The starting design is a nanobody directed against a bacterial BrnT family toxin. Every structure and binding effect described here is a computed prediction, not a measurement. Residues are numbered sequentially along each chain, without an antibody numbering scheme.

Target: MDFEWDEKKELANKKKHGVSFLEASEVFADELSSCVRDPDHSDEEERFLLFGASLKGNFLVVSFTERLETIRIISARPMTRLERNTYEQ

Starting nanobody: QVQLQESGGGLVQAGGSLRLSCAASGTTVSKNAMGWYRQAPGKEREFVATILRIGLTAYADSVKGRFTISRDNAKNTVYLQMNSLKPEDTAVYYCAVVSERGDDAAYWGQGTQVTVSS

Here is the predicted structure of the unmutated complex.
């Protein structure tokens, strides 16, 4: 599974949320992850949100889209308290 | 030339189950995001479920927990298992190859009617 991202977006995301896209990519290996469609950002392409844990145990929400041979990571942030409560049920 | 043929629709009582099938030709279901959409009379076509190339699945809130999308790569076929059907699920259901560029889908099937009576 190969990942790609915009370097400037990753830097901005890390400054805003404290999450690198490398850590975000780890969520795709979480067997307990949950995927939902993101209708708010599907103007030009289908985007999805992946809810899961990184290897070091951070609960993240990863915005992504599929490309022909890669997964494009668009943004990543910690789950809110409400999201974590829903995810853990 | 991509062709998607849905089957398995019909009339069923509320609480019942149906399994829709989507046989694909001219494309490989495991190499694309595949989806199910539905359209009730007088309404816009709406998203139901998708299965991504990498195998993750996503569902509309209205069907989550009741519907399951799957694929059989050997048969080049996508399925929608619909359980606990409600009258509100009455619609024409369409199989689709999900577009990378936005817009609802790159290719559509002709649709199969699902009617859920109370």
């Amino acid at each position: 599974m190969d990942f790609e991202w915009d370097e400037k977006k990753e830097l901005a995301n890390k400054k805003k949320h404290g999450v690198s896209f490398l850590e975000a990519s780890e969520v795709f290996a979480d067997e307990l992850s949950s995927c939902v469609r993101d209708p708010d950002h599907s103007d030009e392409e289908e985007r999805f949100l992946l809810f899961g844990a990184s290897l070091k145990g951070n609960f993240l929400v990863v915005s992504f889209t599929e490309r022909l041979e890669t997964i494009r990571i668009i943004s990543a942030r910690p789950m809110t308290r409400l999201e974590r409560n829903t995810y853990e049920q | 030339q991509v062709q998607l043929q849905e089957s398995g629709g019909g009339l069923v009582q509320a609480g019942g189950s149906l399994r829709l099938s989507c046989a694909a030709s001219g494309t490989t279901v495991s190499k694309n995001a595949m989806g199910w959409y539905r359209q009730a009379p007088g309404k816009e076509r709406e998203f139901v479920a998708t299965i991504l190339r990498i195998g993750l699945t996503a569902y509309a809130d209205s069907v989550k927990g009741r519907f399951t999308i799957s694929r059989d790569n050997a048969k080049n076929t996508v399925y929608l298992q619909m359980n606990s059907l409600k009258p509100e699920d009455t619609a024409v259901y369409y199989c689709a190859v999900v577009s990378e560029r936005g817009d609802d889908a790159a290719y559509w099937g002709q649709g199969t009617q699902v009617t859920v009576s109370s």

The nanobody sits mainly through CDR2, against the target's strands. Its Leu52 lies on target Phe48, Phe64 and Glu66, Ile54 on Met1, Phe28 and Ile71, Leu56 on Cys35 and Leu50, and Ala58 on Cys35, Val36 and Phe48. The backbones of binder Arg53 and Ile54 hydrogen-bond to target Glu66, while CDR3 reaches the acidic loop around Glu44 and Glu46. Each round alters the parent sequence, meaning the best design so far, and all changes are to the binder.

Round 1 makes Ala33→Arg/Ala58→Thr/Glu100→Asp, and interaction with the target is predicted to be favoured. In CDR1, Ala33 only grazed target Glu66, whereas arginine forms salt bridges with Glu46 and Glu66 and rests on Phe48. Thr58 keeps alanine's contacts and adds target Arg37. The shorter Asp100 gives up contacts with target Arg67 and Leu68. Charge pairing is a plausible source of the gain, though no change is tested alone. All three are carried forward.

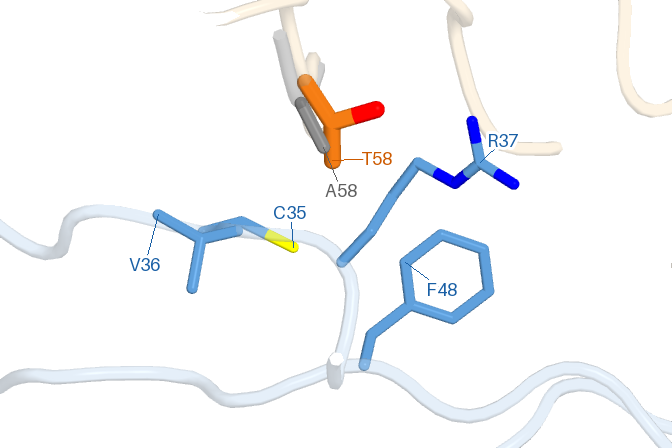
Ala58→Thr beside target Cys35, Val36, Arg37 and Phe48, with the old side chain gray, the new one orange and target residues blue. Only one of the repeated predictions is pictured each time, with dashes for its possible hydrogen bonds; the description keeps to bonds found in a majority of the models.

Round 2 tries Arg53→Asp/Thr58→Pro, which on this prediction would make binding much weaker. No reliable pose emerges. Arg53 had formed a salt bridge with target Glu66, which aspartate would be expected to repel. Proline removes a backbone NH and may distort the segment lying against target Cys35 and Val36. The parent sequence stays.

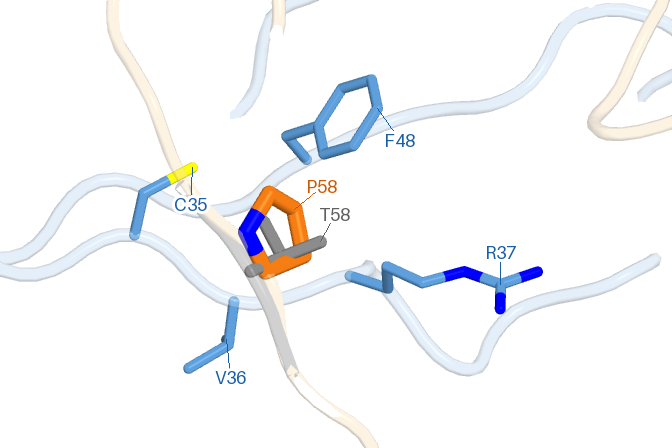
Thr58→Pro, laid onto the parent's pose, with target Cys35, Val36, Arg37 and Phe48.

Round 3 brings Arg33→Ile/Leu52→Tyr/Arg53→Lys. One would expect this variant to bind far more weakly than the parent, and it cannot be placed with confidence. Isoleucine cannot replace Arg33's salt bridges, and tyrosine may be too bulky for leucine's place against target Phe48 and Phe64. Lysine keeps the charge at 53, but its own effect is hidden among the others.

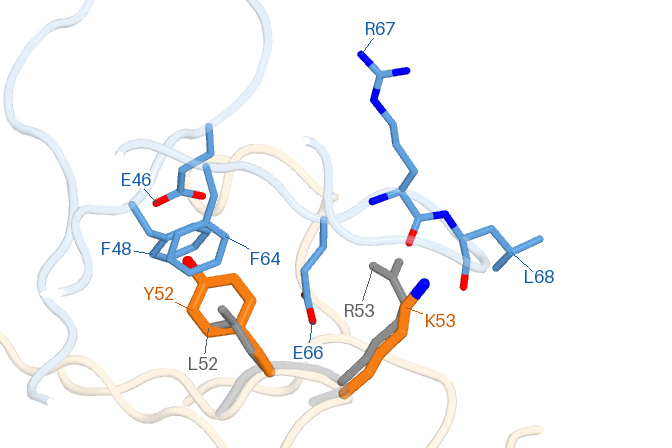
Leu52→Tyr/Arg53→Lys, laid onto the parent's pose, near target Phe48, Phe64 and Glu66.

Round 4 introduces Thr57→Val/Gly102→Pro, and the computed effect on binding is strongly favorable. Position 57 only brushes target Cys35, before and after. In CDR3, Gly102 had been skimming the acidic loop, whereas proline settles against target Ser42, Glu45 and Glu46. Its ring supplies surface and restricts the backbone, making it the likelier contributor, although valine cannot be excluded. Both changes enter the parent sequence.

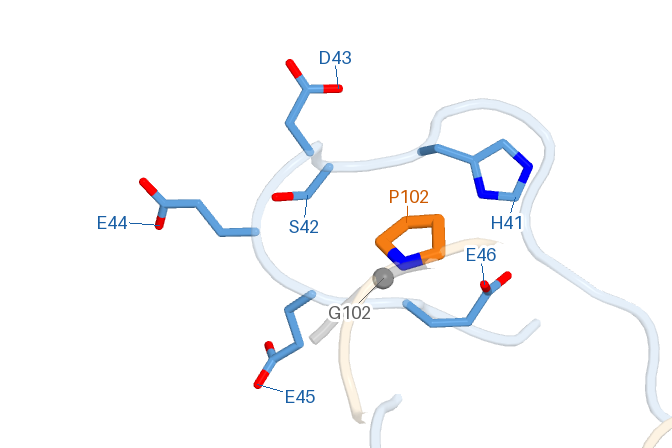
Gly102→Pro beside the target loop from His41 to Glu46.

Round 5 tests Arg53→Asn/Ile54→Lys, which is predicted to confer greatly diminished binding. Both backbone hydrogen bonds to target Glu66 survive, but asparagine no longer packs against that residue. Lysine keeps target Ile71 and loses Phe28, bringing a charge to a nonpolar patch. Binder Leu56 also leaves target Leu50. Backbone bonds alone seem insufficient here.

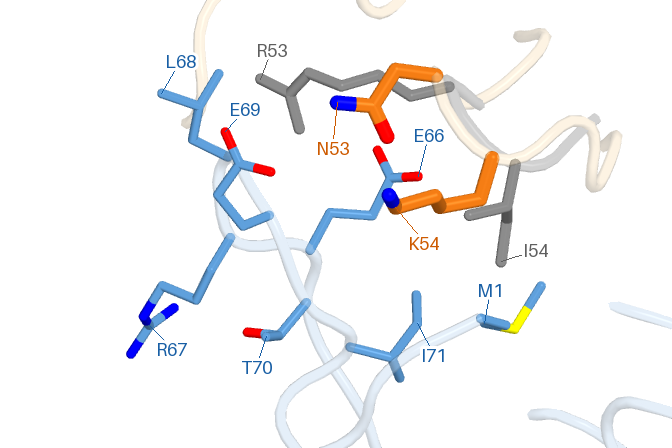
Arg53→Asn/Ile54→Lys near target Met1, Glu66 and Ile71.

Round 6 makes Arg53→Asn/Asp100→Arg, and the model has this variant binding much worse, with no dependable pose. In the parent, Arg53 lies against target Glu66, and Asp100 shares a backbone hydrogen bond with Glu46. Arginine might seem suited to an acidic loop, but any benefit fails to rescue this pair.

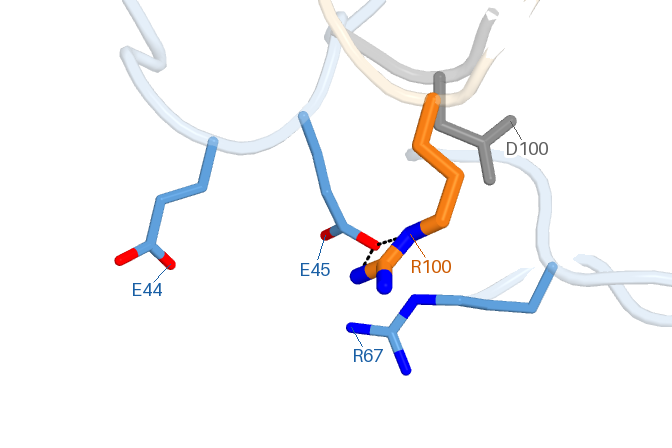
Asp100→Arg with target Glu44, Glu45 and Arg67.

Under round 7's Ile54→Met/Leu56→Arg, interaction with the target is predicted to be strongly disfavoured. The nanobody shifts. Methionine holds no lasting contact where isoleucine had target Phe28 and Ile71. Arginine abandons leucine's site on Phe28, Cys35 and Leu50 and merely grazes Asp30. That greasy site probably cannot accommodate a charge.

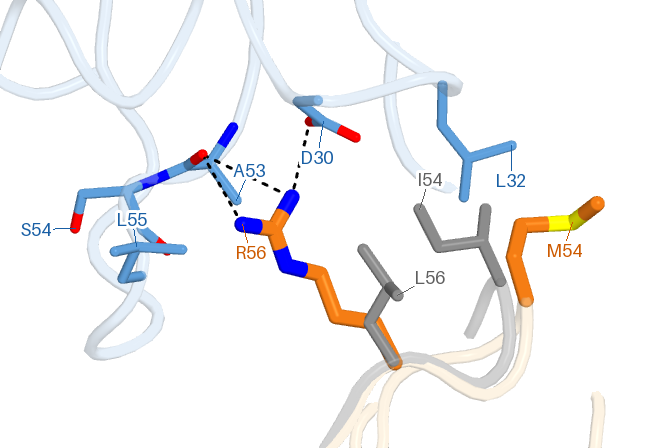
Ile54→Met/Leu56→Arg, with the old binder laid onto the new pose, near target Asp30, Leu32 and Leu55.

Round 8 tries Leu52→Met/Leu56→Met, which on this prediction would weaken binding greatly. Both methionines keep the leucines' partners, and Met56 adds target Phe64, although binder Ile54 loses Phe28. These contacts hardly explain so large a drop. Possibly branched leucine fits more snugly than flexible methionine.

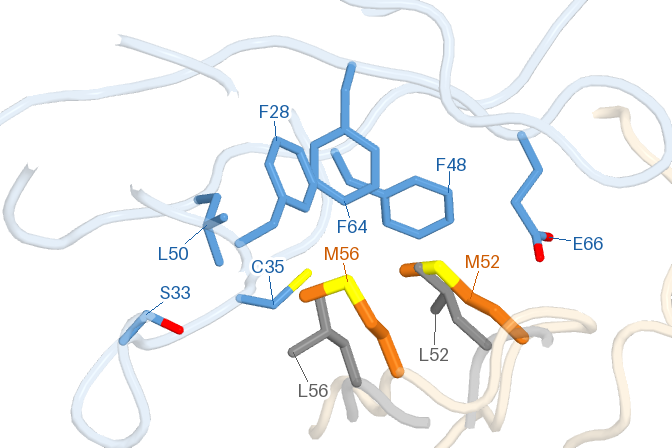
Leu52→Met/Leu56→Met among target Phe28, Cys35, Phe48, Leu50 and Phe64.

Round 9 brings Leu52→Thr/Thr58→Ile/Pro102→Ala, and one would expect far weaker binding than the parent's. Thr52 gains a hydrogen bond to target Glu66 but loses Phe64. Ile58 touches the same residues as threonine. Ala102 gains a backbone hydrogen bond to target Glu46 but loses Ser42 and Glu45. The new polar bonds apparently do not repay the lost packing.

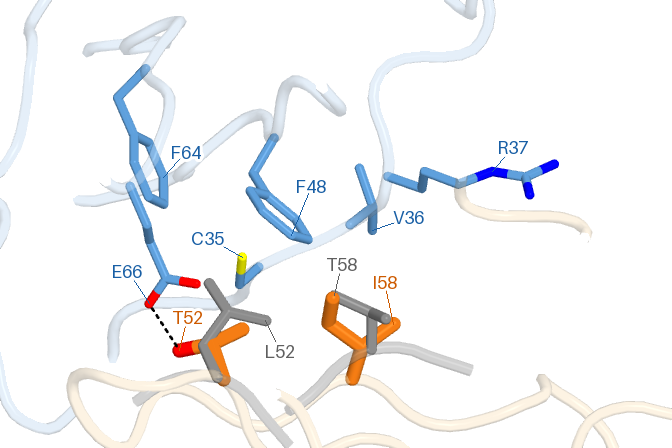
Leu52→Thr/Thr58→Ile with target Cys35, Val36, Phe48, Phe64 and Glu66.

Round 10 introduces Leu52→Arg/Leu56→Thr/Asp100→Arg, with a computed effect that is strongly unfavorable. No trustworthy pose is found. Arginine at 52 would put a charge against the target's aromatic Phe48 and Phe64, while threonine at 56 offers less nonpolar surface to Phe28 and Leu50. The share owed to Arg100 is unknown.

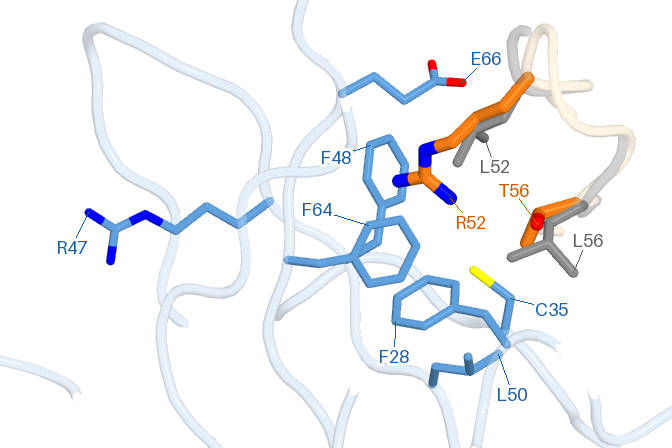
Leu52→Arg/Leu56→Thr, laid onto the parent's pose, near target Phe28, Phe48, Leu50 and Phe64.

Round 11 tests Leu56→Thr/Pro102→His, predicted to confer sharply diminished binding. Again the pose is uncertain. Threonine probably underfills leucine's site, and histidine gives up the rigid ring that lay against target Ser42, Glu45 and Glu46. Either could account for the loss.

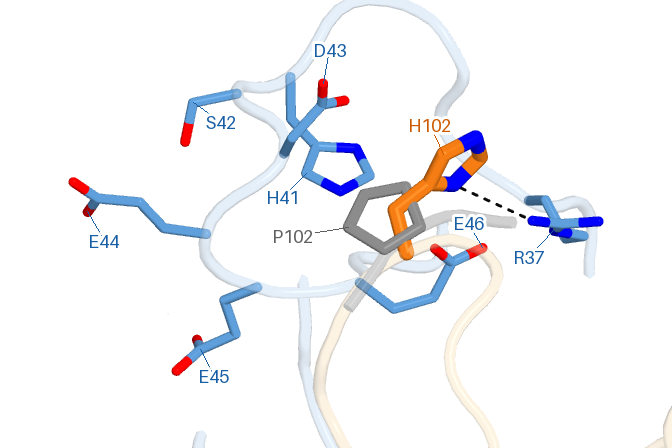
Pro102→His with target Arg37 and the loop from His41 to Glu46.

Round 12 makes Thr28→Pro/Ser99→Thr, and the model has this variant binding better. Neither position, in CDR1 and CDR3 respectively, holds a steady target contact before or after, so contacts do not explain the result. Proline and branched threonine may help the loops hold their shapes. Both changes are carried forward.

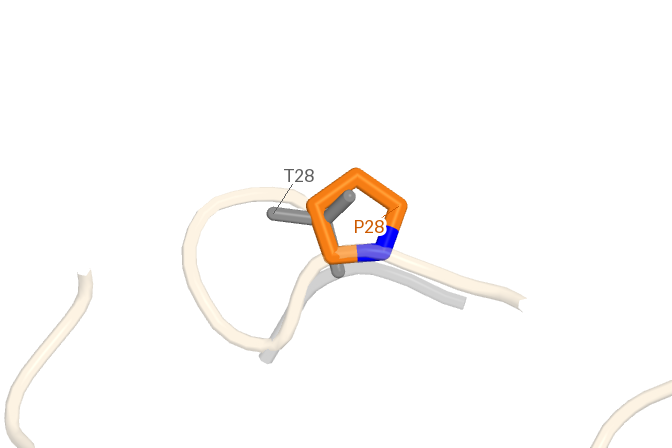
Thr28→Pro, with no target residue close enough to be drawn.

Under round 13's Ile54→Val/Thr58→Leu, interaction with the target is predicted to be disfavoured. Valine, one carbon shorter, keeps target Ile71 and the backbone bond to Glu66 but no longer reaches Phe28. Leu58 meets the same residues as threonine. The missing Phe28 contact is the more visible explanation, and the parent sequence is retained.

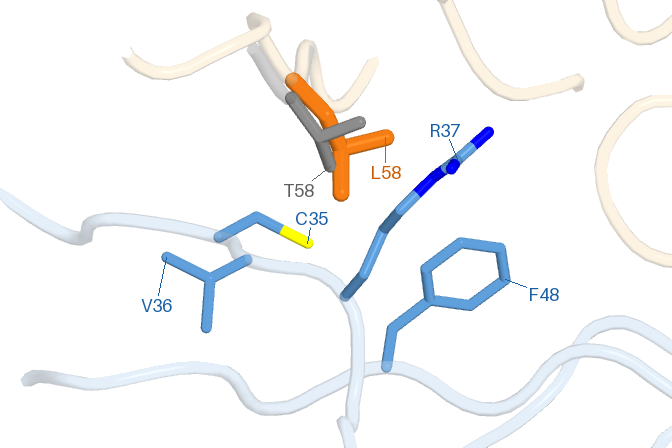
Thr58→Leu against target Cys35, Val36, Arg37 and Phe48.

Round 14 tries Arg33→Ser/Thr58→Ser/Pro102→Gly, which on this prediction would make binding much weaker. No convincing pose remains. Each change trims a contacting side chain: Arg33 paired with target Glu66, Thr58 lay along Cys35 to Arg37, and Pro102 in this parent rests on Asp43 and Glu46. The losses may well add up.

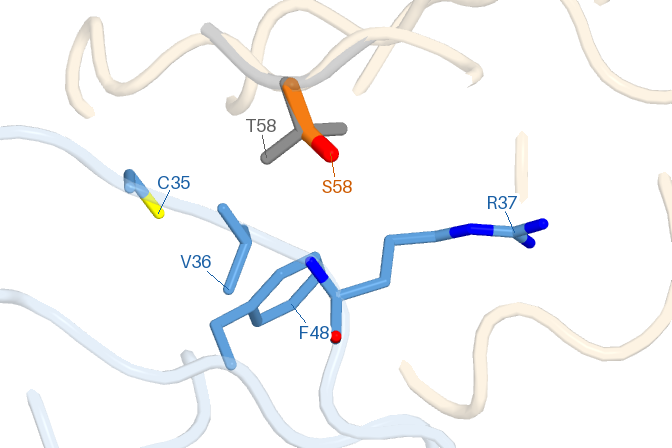
Thr58→Ser, laid onto the parent's pose, with target Cys35, Val36, Arg37 and Phe48.

Round 15 brings Arg33→Gly/Leu56→Phe, and one would expect much looser binding. The nanobody moves. Gly33 offers target Glu66 only a backbone hydrogen bond, and binder Arg53 also loses its salt bridge there. Phe56 touches target Cys35 and Val36 but leaves Phe28, Leu50 and Phe64, suggesting that the ring does not fit leucine's site. New contacts with target Leu68 and Glu69 do not appear to compensate.

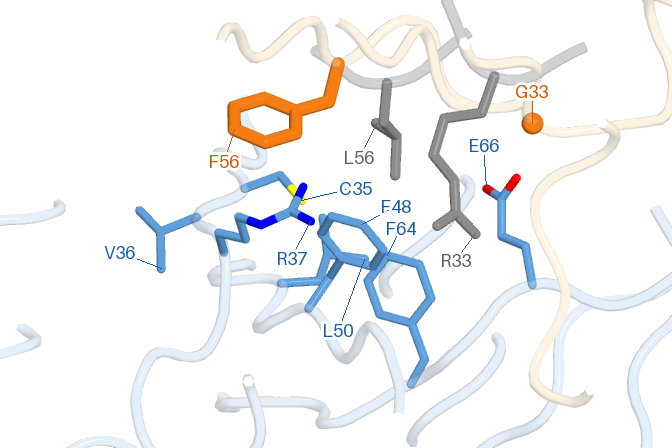
Arg33→Gly/Leu56→Phe near target Cys35, Val36, Phe48, Leu50 and Glu66.

Round 16 introduces Pro28→Ile/Pro102→Gly, and the computed effect is strongly unfavorable. Position 28 stays out of steady contact. Gly102 only brushes target Glu46, where proline pressed on both Asp43 and Glu46. This mirrors round 4 and supports a role for Pro102, though an indirect cost at 28 remains possible.

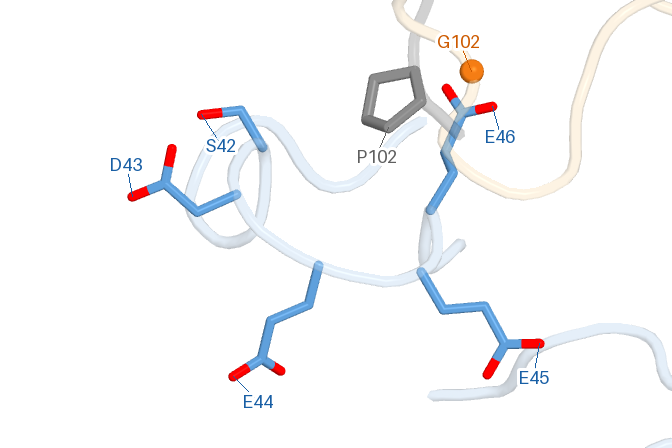
Pro102→Gly beside the target loop from Ser42 to Glu46.

Round 17 tests Arg33→Ser/Ile54→Leu/Val57→Leu, predicted to confer greatly diminished binding. Serine hydrogen-bonds to target Glu66 but loses arginine's salt bridge and its contact with Phe48. Leu54 keeps target Ile71 and trades Phe28 for Met1 and Thr70, while binder Leu56 loses Leu50. Position 57 still only grazes Cys35, so the changes at 33 and 54 are the likelier causes.

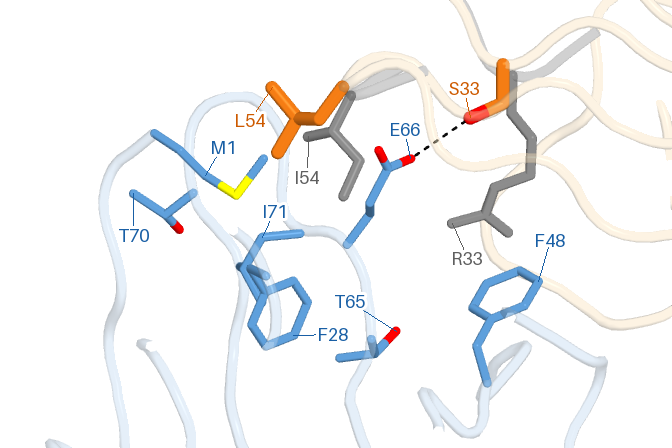
Arg33→Ser/Ile54→Leu near target Met1, Phe28, Phe48, Glu66 and Ile71.

The best design overall comes from round 12 and carries Thr28→Pro/Ala33→Arg/Thr57→Val/Ala58→Thr/Ser99→Thr/Glu100→Asp/Gly102→Pro. It is predicted to bind far better than the start, with a confidently modelled interface.

Final nanobody: QVQLQESGGGLVQAGGSLRLSCAASGTPVSKNRMGWYRQAPGKEREFVATILRIGLVTYADSVKGRFTISRDNAKNTVYLQMNSLKPEDTAVYYCAVVTDRPDDAAYWGQGTQVTVSS

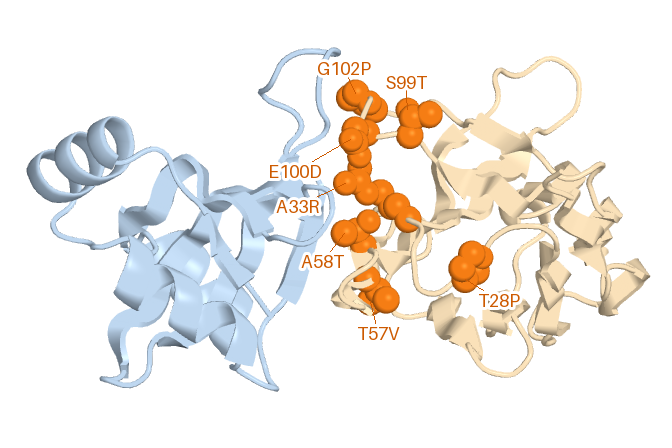
The final complex, with the target pale blue, the binder pale orange and side chains that differ from the start as orange spheres.

For this target, the predictions favor branched, nonpolar CDR2 side chains of closely matched size: Leu52 on target Phe48 and Phe64, Ile54 reaching both Phe28 and Ile71, and Leu56 on Phe28, Cys35, Leu50 and Phe64. They favor binder Arg33 and Arg53 pairing with target Glu66, and a modest threonine at 58 along Cys35 to Arg37. In CDR3, they favor Pro102 against the acidic loop, in a setting where Asp100 bonds backbone to backbone with target Glu46 and Asp103 pairs with target Arg37.

They argue against charges at binder positions 52, 54 and 56, aromatic rings at 52 and 56, and removing either arginine or Pro102. Even conservative swaps among the nonpolar residues fare poorly. Because every round combines changes, these preferences are inferences from recurring patterns.